Client: A lone tryptophan sits among the aromatic residues of a largely helical site on my target, UPF0122 protein AN640_05395 from unclassified Candidatus Epulonipiscium. The binder is a nanobody.

Target: MEKFIEITYLFDFYHSLLTQKQQDIIVKYYFEDLSLAEIGEILNISRQGVYDSVKKAEHKLFEHEQKLKLWHKFKKQNNLLNQLEELEIDNLAVKDLIHQLRSEL

Starting binder: QVQLVESGGGLVQAGGSLRLSCAASGYTSSIFFMGWYRQAPGKERELVAGISARLGLTYYADSVKGRFTISRDNAKNTVYLQMNSLKPEDTAVYYCAAWTYSNPDVPYWGQGTQVTVSS

Consultant: All structures and binding effects here are computed predictions, not measurements. Numbering is sequential along each chain, with no antibody scheme. Each candidate mutates the reference, meaning the best binder so far, and is compared with it.

Client: The binder's Tyr101, in CDR3, hydrogen-bonds to target Asp12 and touches Phe13 and Phe74. Should I expect Y101W to change binding?

Consultant: Yes, for the worse, by prediction. No reliable pose emerges, so contacts cannot explain the loss. Tyrosine stays.

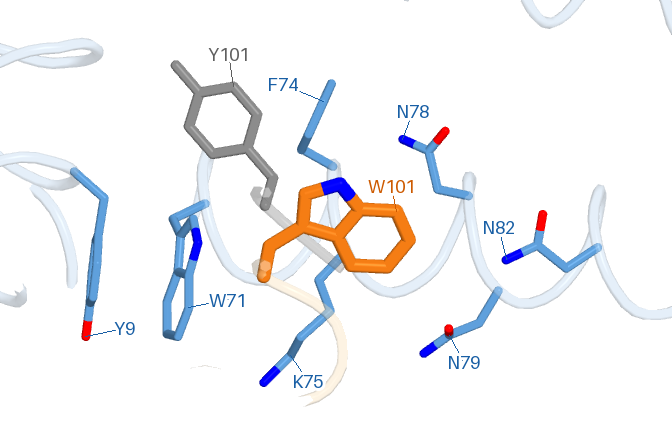
Y101W, with the old side chain gray, the new one orange, and target residues including Trp71, Phe74 and Asn78 blue. Only one of the repeated predictions is pictured each time, with dashes for its possible hydrogen bonds; the text follows the consensus of the predictions, so the two can differ.

Client: In CDR2, Tyr59 rests against target Asp33. After Y59K, does binding go down?

Consultant: No, predicted binding rises sharply, and this becomes the reference. Lysine forms a salt bridge with target Asp33, hydrogen-bonds to the Tyr30 backbone and touches Phe4. Its positive tip probably suits this acidic edge better than a ring does.

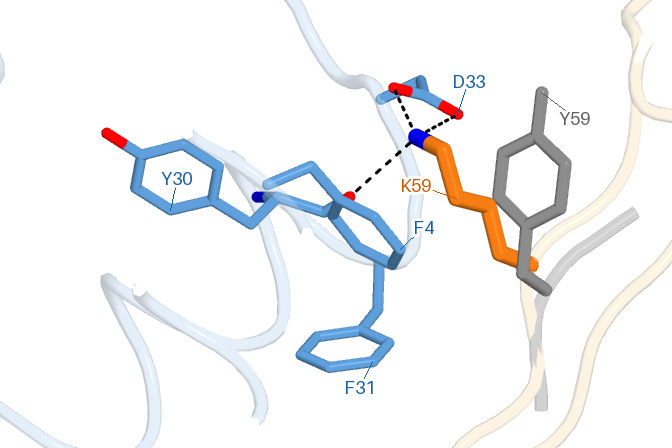
Y59K with target Phe4, Tyr30, Phe31 and Asp33.

Client: Neighbouring Thr58 only grazes target Phe31. Is T58P enhancing, neutral or detrimental?

Consultant: Neutral, as modelled, so it is not kept. Proline also just brushes that ring, suggesting this side chain contributes little.

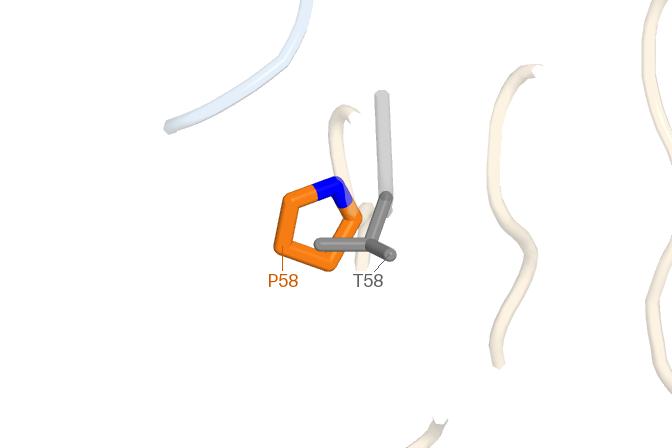
T58P, with no target residue close enough to draw.

Client: CDR2's Leu57 nestles against target Phe11, Val27 and Phe31. If built, would L57A beat the reference?

Consultant: Probably not; it is predicted to fall far short. Alanine reaches only Phe31, likely leaving this hydrophobic target patch poorly covered.

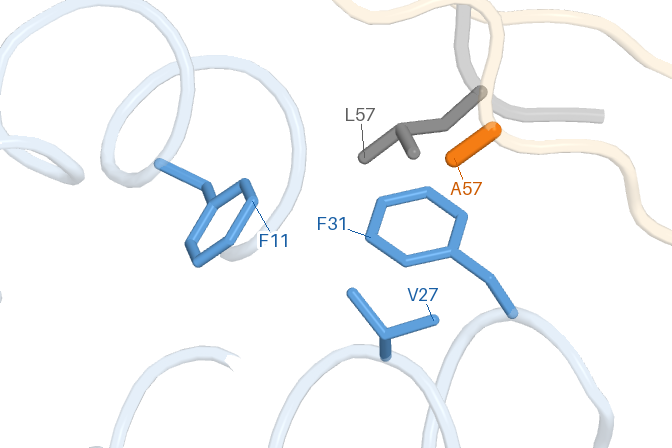
L57A with target Phe11, Val27 and Phe31.

Client: Would L57W, at that same patch, leave binding intact?

Consultant: It is expected to weaken it. Tryptophan keeps leucine's partners, but binder Arg54 loses a salt bridge to target Asp12, as also happens with alanine. The bulky ring may sit less comfortably and shift the binder.

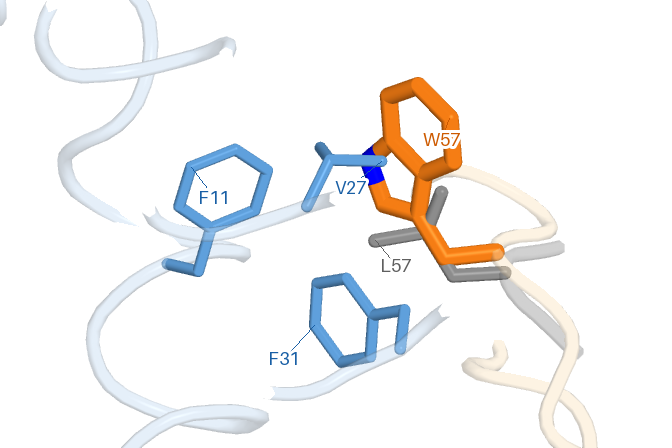
L57W with target Phe11, Val27 and Phe31.

Client: Binder Lys59 engages target Phe4, Tyr30 and Asp33. Does binding drop after K59L?

Consultant: Yes, predicted binding drops. Leucine touches target Phe4 and Phe31 but makes neither the salt bridge nor the backbone hydrogen bond. Since tyrosine also trails lysine, those polar interactions seem to matter.

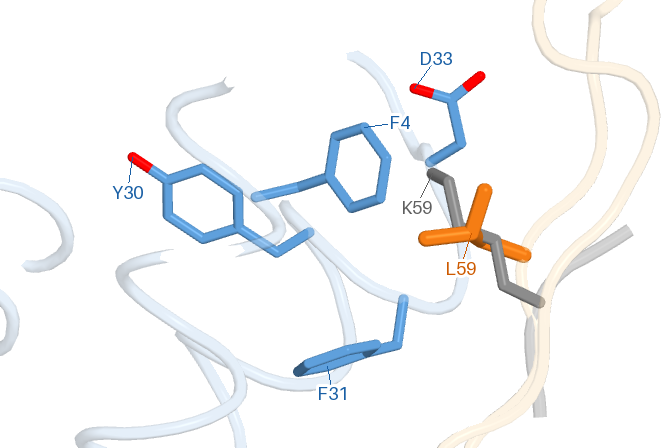
K59L with target Phe4, Tyr30, Phe31 and Asp33.

Client: In this reference, binder Tyr101 lies against target Phe74 and Lys75 and hydrogen-bonds to Asn78. How would you classify Y101F?

Consultant: Neutral in the predictions, so the reference stands. Phenylalanine settles among target Tyr9, Phe13, Trp71 and Phe74, where aromatic packing may make up for the missing hydroxyl.

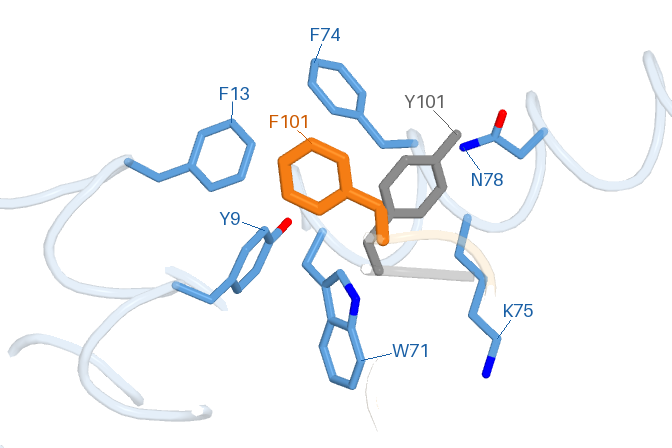
Y101F with target Tyr9, Phe13, Trp71, Phe74, Lys75 and Asn78.

Client: Back to binder Leu57, on target Phe11, Val27 and Phe31. Would L57V outperform the reference?

Consultant: Probably not; its computed binding is weaker. Like alanine, valine retains only target Phe31, so hydrophobicity without reach appears insufficient.

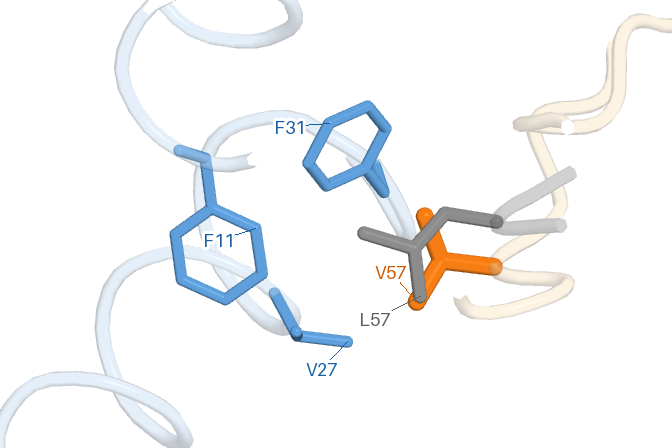
L57V with target Phe11, Val27 and Phe31.

Client: In CDR1, Phe32 leans on target Tyr9. Should F32L change binding?

Consultant: Yes, the predicted change is for the worse. Leucine touches target Tyr9 and Asp12, but a flat ring may fit this helix face better.

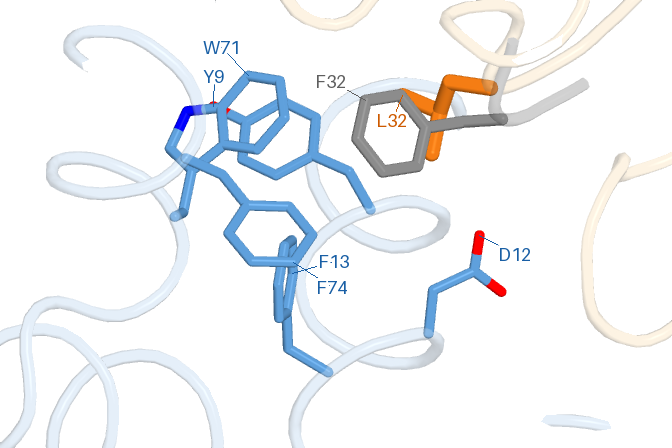
F32L with target residues including Tyr9, Asp12 and Phe13.

Client: CDR1's Ser29 skims target Phe74 and Arg102, while CDR3's Trp99 covers target Ile5. With S29N and W99F together, does binding fall?

Consultant: No, it is predicted to rise, and both enter the reference. Binder Asn29 hydrogen-bonds to the backbone of target Arg102, and the phenylalanine still covers Ile5. Binder Tyr101 also regains its bond to target Asp12. The added hydrogen bonds may help, but neither mutation can be credited alone.

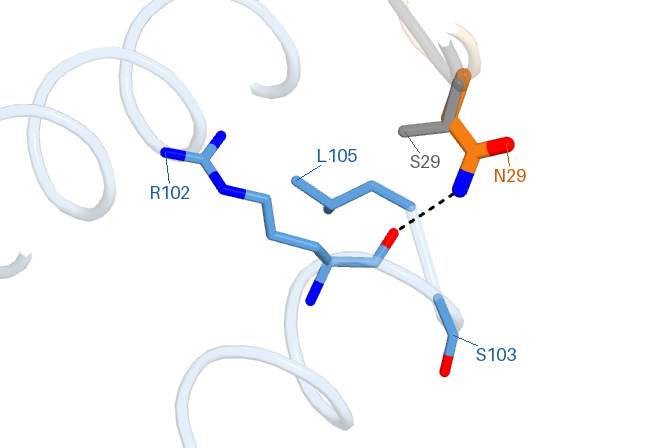
S29N with target Arg102, Ser103 and Leu105.

Client: Binder Leu57 still meets target Phe11, Val27 and Phe31, and binder Phe99 meets target Ile5. Is L57I with F99Y enhancing, neutral or detrimental?

Consultant: Detrimental, as computed. Both keep their partners, so the contacts offer no explanation. Altered branching or the added hydroxyl could be responsible.

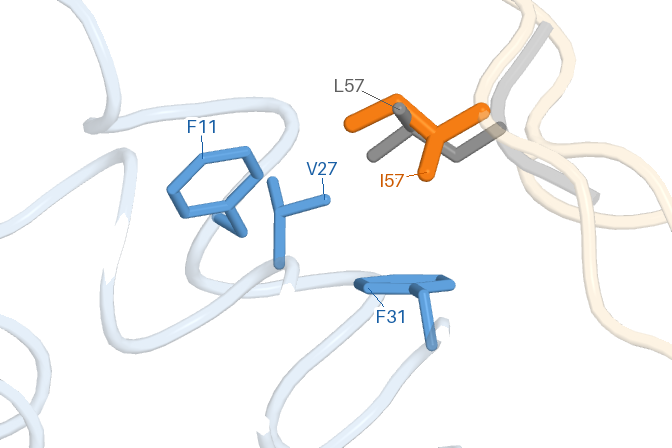
L57I with target Phe11, Val27 and Phe31.

Client: Binder Phe32 now touches target Ile5, Thr8 and Tyr9, and binder Phe33 touches target Phe4 and Thr8. Would a candidate with F32M and F33W beat the reference?

Consultant: Probably not; it is expected to trail badly. Methionine loses target Ile5, while tryptophan adds Ile5 and Phe31. The paired phenylalanines may match the surface more closely, though the two effects cannot be separated.

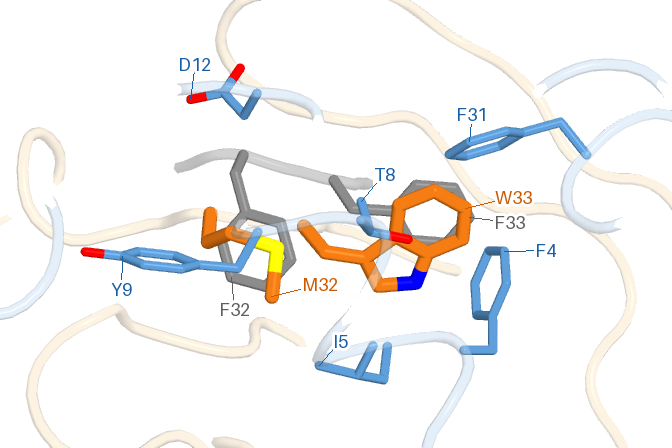
F32M and F33W with target residues including Phe4, Ile5, Thr8 and Tyr9.

Client: CDR1's Ser30 sits against target Phe74. Should S30D leave binding intact or change it?

Consultant: Change it for the better, by prediction, making this the reference. Aspartate hydrogen-bonds to target Asn78, whose amide is a good donor for a carboxylate. That plausibly outweighs the loss of binder Arg54's salt bridge to target Asp12.

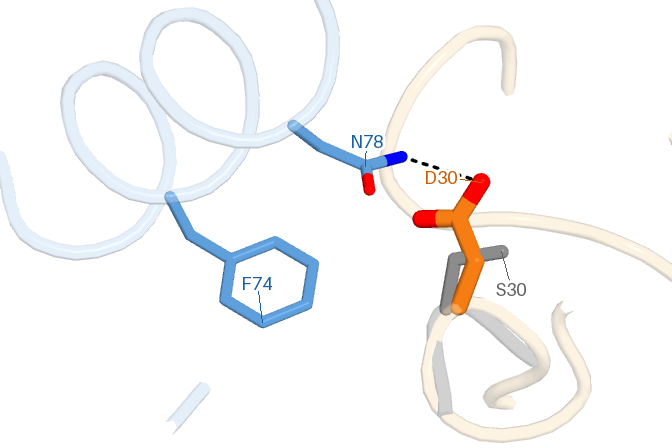
S30D with target Phe74 and Asn78.

Client: Binder Tyr101 now lies among target Tyr9, Asp12, Phe13, Trp71 and Phe74, hydrogen-bonding to Asp12. Does Y101F lower binding in this setting?

Consultant: No, modelled binding stays level, and tyrosine is retained. The hydroxyl's bond disappears, but the packing and a backbone hydrogen bond to target Trp71 persist, and binder Arg54 recovers its salt bridge. Again, the ring seems to matter most.

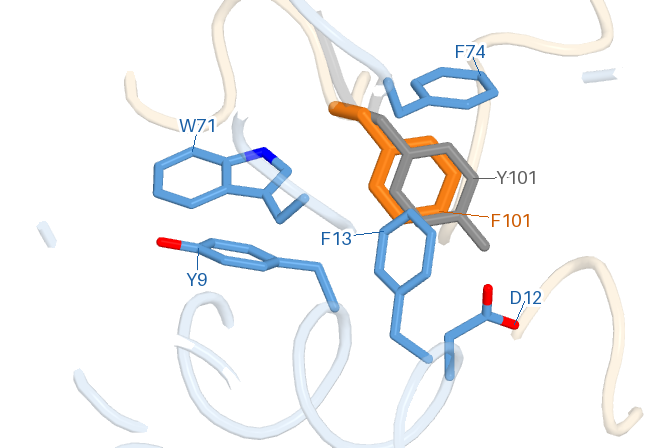
Y101F with target Tyr9, Asp12, Phe13, Trp71 and Phe74.

Client: CDR3's Pro104 tucks against target Met1, Tyr9 and Trp71. How would you class P104E?

Consultant: Strongly detrimental in the predictions. Glutamate keeps those neighbours and adds a salt bridge to target Lys75, but binder Tyr27 and Asp30 both lose target Asn78. Proline's rigidity may hold the loop in place, and a charge may be costly in such nonpolar surroundings.

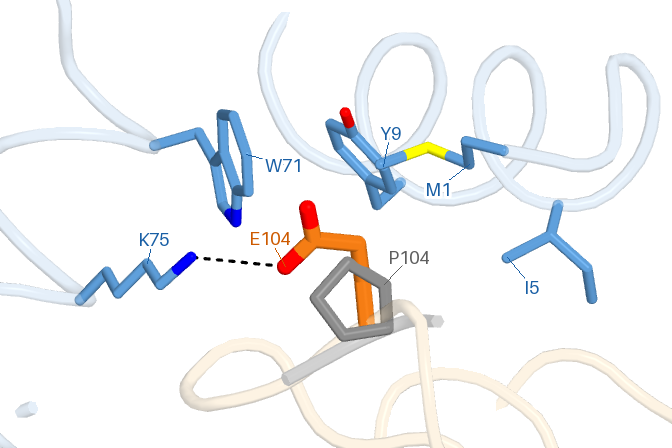
P104E with target Met1, Ile5, Tyr9, Trp71 and Lys75.

Client: CDR1's Tyr27 contacts target Asn78 and Arg102, and CDR3's Ser102 hydrogen-bonds to that same Asn78. Would Y27N with S102L bind better than the reference?

Consultant: Probably not; they are predicted to be even, so neither is kept. Asparagine hydrogen-bonds to target Asn78, Asn82 and Arg102, while leucine gives up serine's bond and touches target Lys75. Gains and losses may cancel.

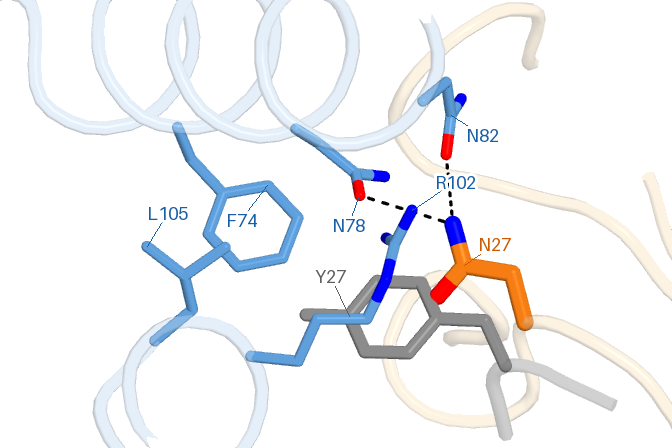
Y27N with target residues including Asn78, Asn82 and Arg102.

Client: Binder Thr58 still scarcely reaches target Phe31. Should I expect T58V to alter binding?

Consultant: No, predicted binding stays intact, and threonine remains. Valine is just as peripheral, which probably explains why it matters as little as proline.

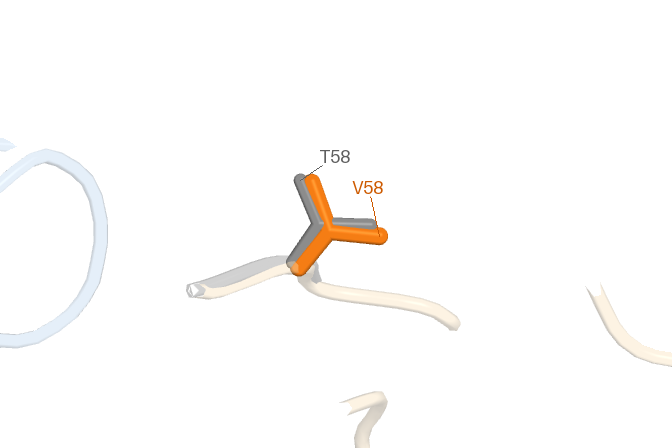
T58V, with no target residue near enough to show.

Client: Which design comes out best overall?

Consultant: The one carrying S29N, S30D, Y59K and W99F. It is predicted to bind far better than the start, with a confidently modelled interface.

Final binder: QVQLVESGGGLVQAGGSLRLSCAASGYTNDIFFMGWYRQAPGKERELVAGISARLGLTKYADSVKGRFTISRDNAKNTVYLQMNSLKPEDTAVYYCAAFTYSNPDVPYWGQGTQVTVSS

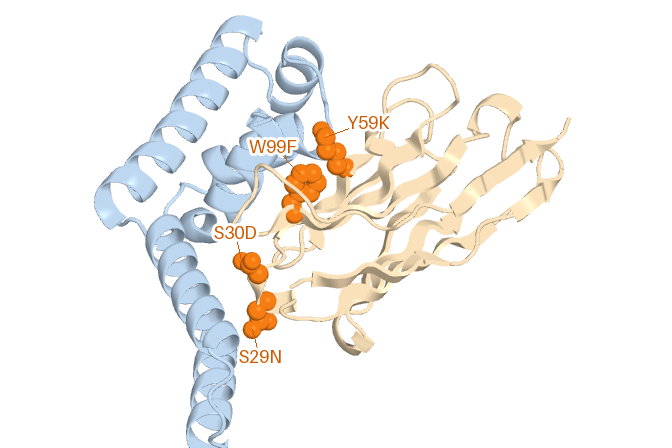
The whole final complex, with the target pale blue, the binder pale orange and side chains that differ from the start as orange spheres.

Client: What does this target want from a binder?

Consultant: The predictions favor closely fitted hydrophobic side chains, bordered by well-placed polar ones. In CDR2, that means lysine at 59 for target Asp33 and the Tyr30 backbone, and leucine at 57 for target Phe11, Val27 and Phe31. In CDR1, they favor keeping phenylalanines at 32 and 33 against the target's first helix, with aspartate at 30 for target Asn78. In CDR3, they favor tyrosine or phenylalanine at 101 and proline at 104, both beside target Trp71. Asparagine at 29 and phenylalanine at 99 are supported only as a pair, while position 58 tolerates change.

They argue against shrinking or enlarging binder Leu57, removing the charge at 59, replacing the ring at 32, or placing tryptophan at 101 or glutamate at 104. An added contact, even a salt bridge, is not expected to help if it unsettles the fit around it.